Engineer: Which surface does the binder cover on this target, a KTSC domain-containing protein from Sphingomonadales?

Analyst: It covers the N-terminal end and nearby strands, an edge of a helix, and the C-terminal loop, a surface that mixes arginines with hydrophobic side chains. All structures and outcomes here are computed, not measured.

Engineer: The target sequence is MRAAKLNSSAIARILYDDEARTLSIWFHGSGRYVYFDVPREVFDSLRDAPSAGLYFRDKVKGRYRCISDPDRKRFRPADAA

The starting design, an 84-residue minibinder, is DKLLKLIRKVFSFKGMPKSMQRRFRREVFARYALLKAAMSKSQEESEKKQEKLFKLLKFYFKAVGFSIEDAKDFFVEIVEIAEQ

Predicted complex (target, then binder):
Amino acid sequence: MRAAKLNSSAIARILYDDEARTLSIWFHGSGRYVYFDVPREVFDSLRDAPSAGLYFRDKVKGRYRCISDPDRKRFRPADAA
Amino acid sequence: DKLLKLIRKVFSFKGMPKSMQRRFRREVFARYALLKAAMSKSQEESEKKQEKLFKLLKFYFKAVGFSIEDAKDFFVEIVEIAEQ
Repeated sequence: MRAAKLNSSAIARILYDDEARTLSIWFHGSGRYVYFDVPREVFDSLRDAPSAGLYFRDKVKGRYRCISDPDRKRFRPADAA
Repeated sequence: DKLLKLIRKVFSFKGMPKSMQRRFRREVFARYALLKAAMSKSQEESEKKQEKLFKLLKFYFKAVGFSIEDAKDFFVEIVEIAEQ
């Protein structure tokens, strides 16, 4: 697992699962989105981008299949029950 | 302390024995300290410590019946706290 907190107005934190090749993105004020079949290089570029929001819009949004996980904002396992 | 508050959520949601709670807290704080130190050194060292931290969380969360997705959520919050 690789994670980073982003200094971005749009994106709070990201997680990359190397085995699954999935990129998880937590947007400010909303839950987690999971993007499938994402190259590791996209995670690295998003983490290092001067504007993560622009990089996401230009290189990630609409390019990978994704699902939303609306109940996953923070660690809250009891809320899942 | 943000990290201590986060750890206490694990104790609140599962009936973890007191001895396991003390060990979990100690080991998480140890990994967190190593992660913070590695973050000031290099991205490679940071990623190495992140792998060790997640391995620890996966072990404890499996033992108490939390999902892998719960472990991912907890892990990301620790990394966020370490980065300020």

What does S67R do in a binder loop?

Analyst: It is predicted to be harmful. Ser67 only grazes target Arg72, and the arginine has no reliable modelled position. Repulsion between positive charges is possible, but unconfirmed.

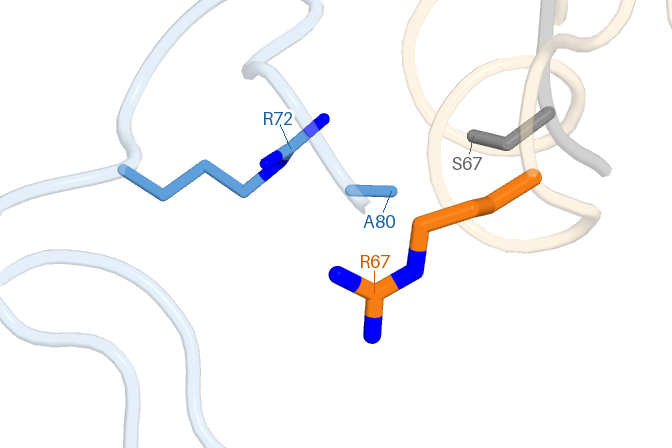
S67R near target Arg72 and Ala80, with the old side chain gray, the new one orange and target residues blue. Throughout, dashed lines are the polar contacts of just the one model drawn; the text goes by what most predictions agree on, which may be fewer bonds.

Engineer: What about Q50M, in helix 3?

Analyst: This mutation is also predicted to be harmful. Gln50 hydrogen-bonds to the backbone of target Ala3, whereas methionine rests against target Arg2. That packing seems a poor substitute for a polar bond to the strand.

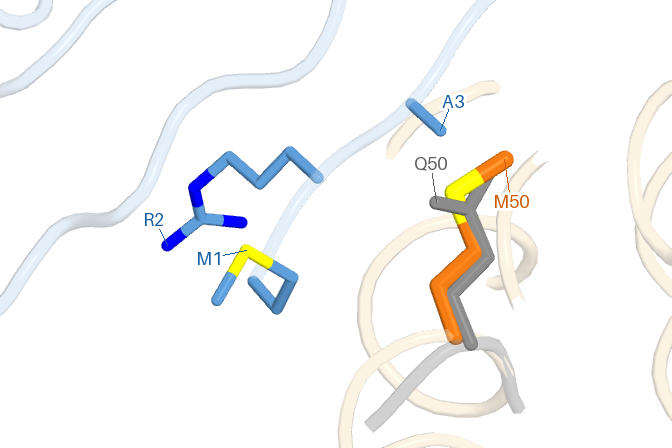
Q50M with target Met1, Arg2 and Ala3.

Engineer: And E51D, next door?

Analyst: The prediction is that it is helpful, so it enters the running best. Glu51 has no lasting target contact, but Asp51 hydrogen-bonds to the backbone of target Met1 and forms a salt bridge with target Arg2. The shorter side chain probably holds the same charge in a better place.

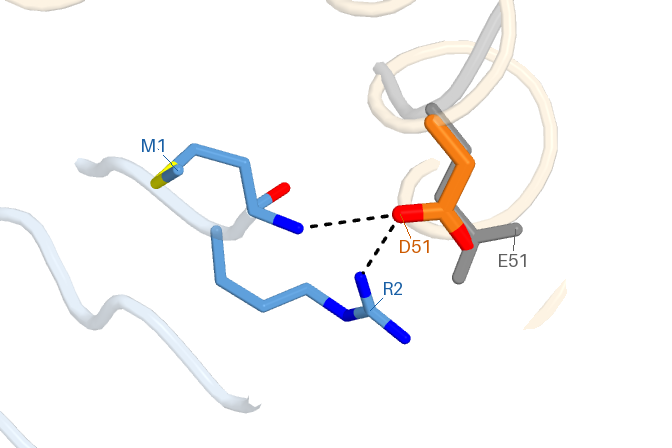
E51D with target Met1 and Arg2.

Engineer: How does E77I fare in helix 4?

Analyst: It is predicted to be very harmful. Glu77 packs and pairs with target Arg74 and hydrogen-bonds to the backbone of target Phe75. Isoleucine's placement is uncertain, but its side chain can supply neither polar interaction.

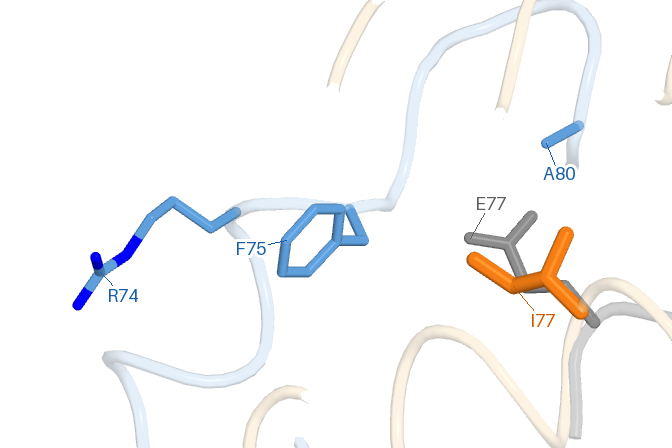
E77I with target Arg74, Phe75 and Ala80.

Engineer: What happens with E47Y, in helix 3?

Analyst: The candidate is predicted to be harmful. Glu47 forms salt bridges with target Arg2, Arg40 and Arg47, though it lies near target Asp44. Tyrosine keeps the packing against Arg2 and hydrogen-bonds to Arg47. Binder Asp51 loses its salt bridge and binder Glu80 its packing against target Arg13, so the bulky ring may disturb the wider fit.

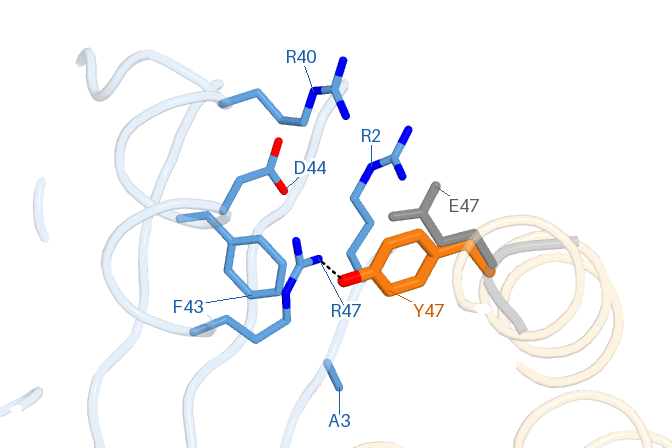
E47Y with target Arg2, Arg40, Asp44 and Arg47 among the residues drawn.

Engineer: And Q50Y?

Analyst: Here the mutation is predicted to be severely harmful. Tyrosine lies against target Ala3 without glutamine's backbone bond. New contacts appear elsewhere, but binder Lys72 comes off target Met1 and binder Phe75 off Ala3. As with methionine, the missing bond is a likely cause, perhaps compounded by bulk.

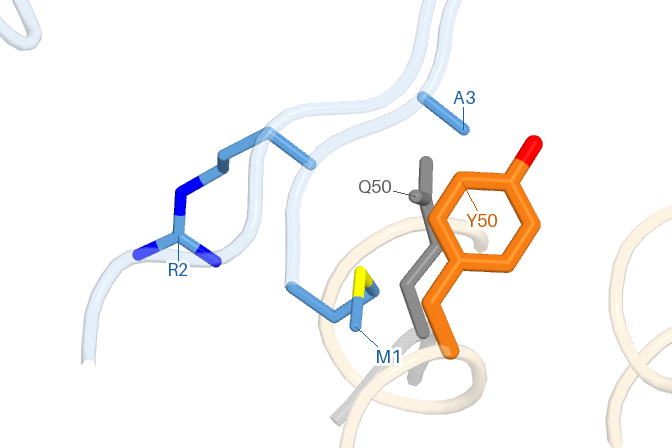
Q50Y with target Met1, Arg2 and Ala3.

Engineer: What does E77W do?

Analyst: It too is predicted to be very harmful. Tryptophan packs against target Arg76 and Pro77, giving up glutamate's salt bridge and backbone bond. Amid other rearrangements, binder Asp73 loses its salt bridges to target Arg32 and Arg72. The acid at position 77 may help keep the target's loop in place.

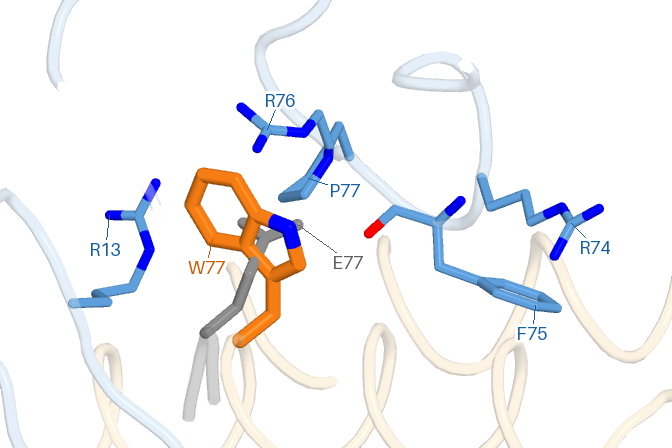
E77W with target Arg13, Arg74, Phe75, Arg76 and Pro77.

Engineer: How about E69Q, in helix 4?

Analyst: That change is predicted to be harmful. Glu69 forms a salt bridge with target Arg32, while glutamine merely touches it. Their shapes are similar, which points to the lost charge.

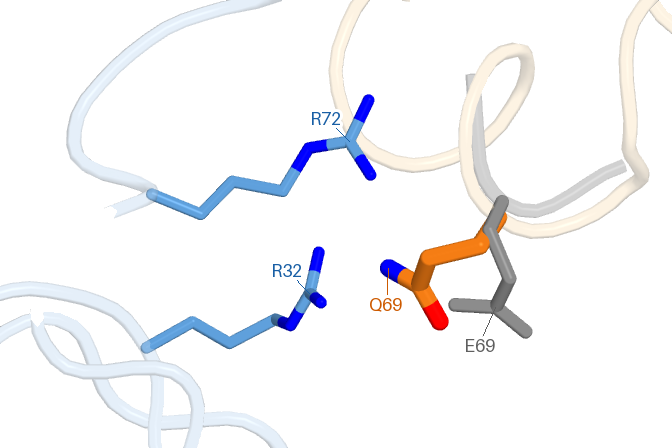
E69Q with target Arg32 and Arg72.

Engineer: And E77D?

Analyst: It is predicted to be harmless, with no clear gain, so Glu77 stays. Aspartate preserves the salt bridge to target Arg74 and the bond to target Phe75's backbone, and also pairs with target Arg13. Beside isoleucine and tryptophan, this suggests that the carboxylate matters more than its exact reach.

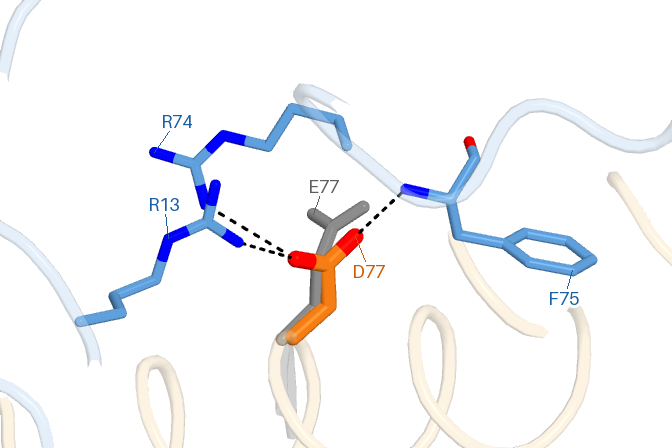
E77D with target Arg13, Arg74 and Phe75.

Engineer: What about F66L, in the loop?

Analyst: This candidate is predicted to be neutral and is not kept. In the running best, Phe66 touches target Phe75 and Pro77. Leucine touches only the proline, so the extra ring contact appears dispensable.

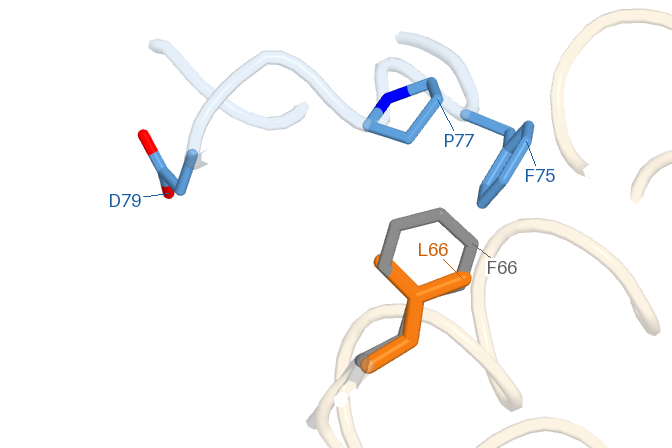
F66L with target Phe75, Pro77 and Asp79.

Engineer: What does F75L do in the binder's helix 4?

Analyst: The swap is predicted to be harmful. Binder Phe75 spans target Met1, Ala3 and Leu15, while leucine reaches only Met1. Binder Asp51 also loses its salt bridge, and binder Glu83 its contact with target Ala4. Leucine probably underfills this hydrophobic patch.

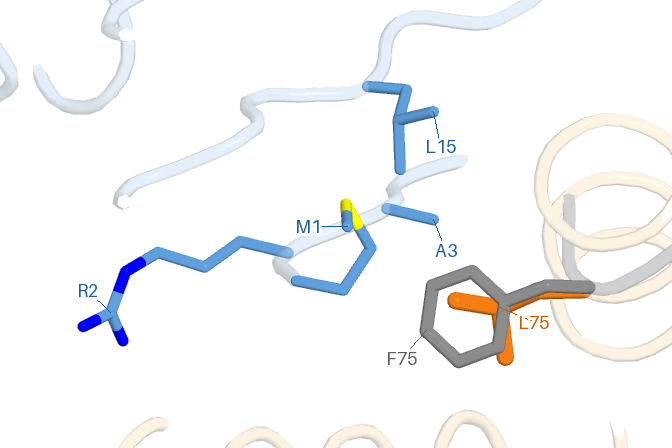
F75L with target Met1, Arg2, Ala3 and Leu15.

Engineer: And E83Q, near the binder's C-terminus?

Analyst: It is predicted to be helpful and joins E51D in the running best. Both side chains pack against target Lys5 and hydrogen-bond to its backbone. Contact with target Ala4 drops out, as does binder Asp73's salt bridge with target Arg32, so the contacts don't explain the gain.

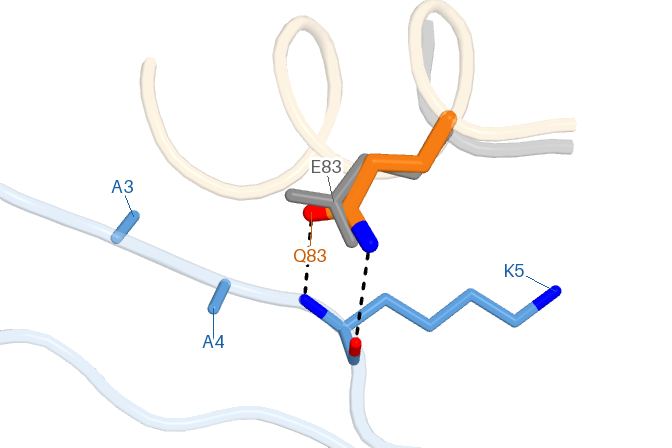
E83Q with target Ala3, Ala4 and Lys5.

Engineer: How does D73I fare, in the same helix?

Analyst: This mutation is predicted to be helpful, and it is carried forward. Asp73 pairs with target Arg72 and touches target Phe75. Isoleucine gives up the charge but nestles against target Trp26, Arg32, Arg72, Arg74 and Phe75. Arginines have hydrocarbon stems, and together with the rings they plausibly form a pocket that suits a nonpolar side chain.

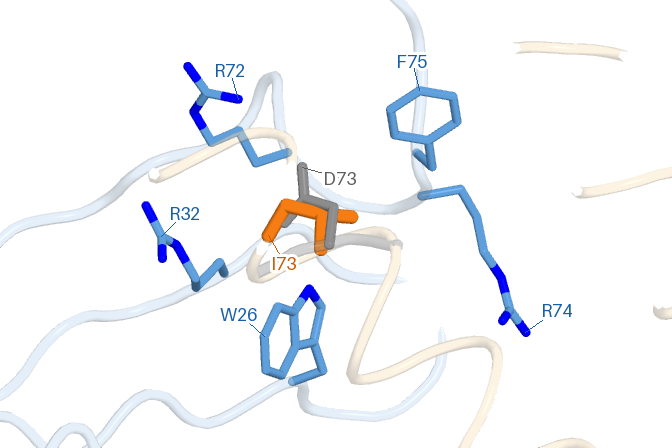
D73I with target Trp26, Arg32, Arg72, Arg74 and Phe75.

Engineer: What about F66W?

Analyst: It is predicted to be harmless but no improvement, so Phe66 remains. Phenylalanine touches target Pro77, whereas tryptophan makes no persistent target contact. Together with the leucine result, this suggests the position contributes little.

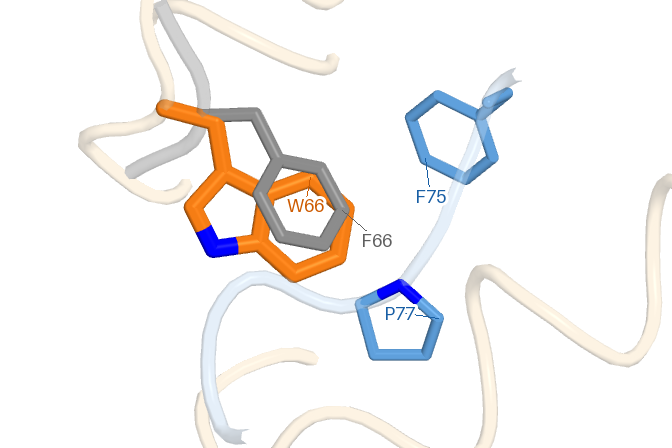
F66W with target Phe75 and Pro77.

Engineer: And E47D?

Analyst: The change is predicted to be neutral, leaving the running best as it is. Aspartate still packs and pairs with target Arg2 but loses the bridges to target Arg40 and Arg47. It also avoids target Asp44, which may offset that loss.

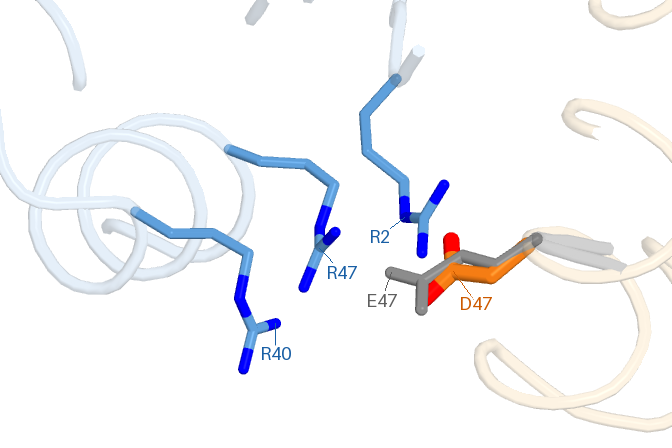
E47D with target Arg2, Arg40 and Arg47.

Engineer: What does E47Q do?

Analyst: It is likewise predicted to be harmless, and is not adopted. Glutamine packs against target Arg2 and hydrogen-bonds to target Met1's backbone. Glu47's salt bridges disappear, as do binder Asp51's bridge and binder Phe75's contact with Arg2. Charge therefore seems optional at position 47, making bulk the likelier problem with tyrosine.

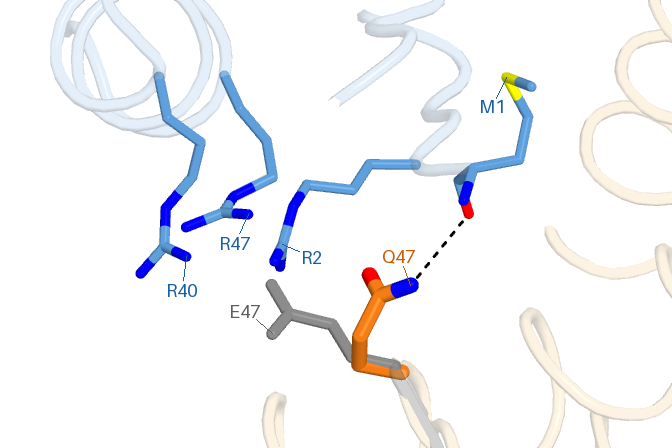
E47Q with target Met1, Arg2, Arg40 and Arg47.

Engineer: Which design comes out best overall?

Analyst: The one carrying E51D+D73I+E83Q, which is predicted to be far better than the start and has a confidently modelled interface. Its sequence is DKLLKLIRKVFSFKGMPKSMQRRFRREVFARYALLKAAMSKSQEESEKKQDKLFKLLKFYFKAVGFSIEDAKIFFVEIVEIAQQ

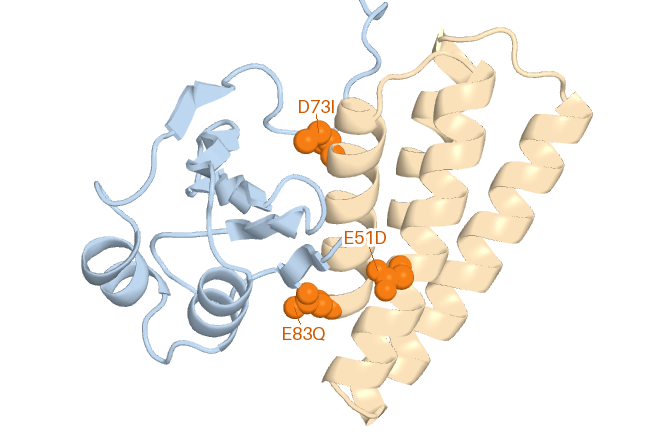
The final complex, with the target pale blue, the binder pale orange and the side chains that differ from the start as orange spheres.

Engineer: What does this target want from a binder?

Analyst: Along binder helix 4, the predictions favor acids at 69 and 77, facing target Arg32 and Arg74, and isoleucine at 73, among the target's rings and arginine stems. They favor phenylalanine at 75, over target Met1, Ala3 and Leu15, and glutamine at 83, beside target Lys5. In helix 3, they favor glutamine at 50 and aspartate at 51, both bonding to the target's N-terminal backbone. Binder Leu6, Val10, Phe61 and Phe74 also surround target Phe75, though their importance is untested.

Position 47 tolerates either acid or glutamine, and position 66 accepts several hydrophobic side chains. The predictions argue against hydrophobic replacements at 50 and, above all, 77, and against tyrosine at 47, arginine at 67, removing the charge at 69 or shrinking the ring at 75 to leucine.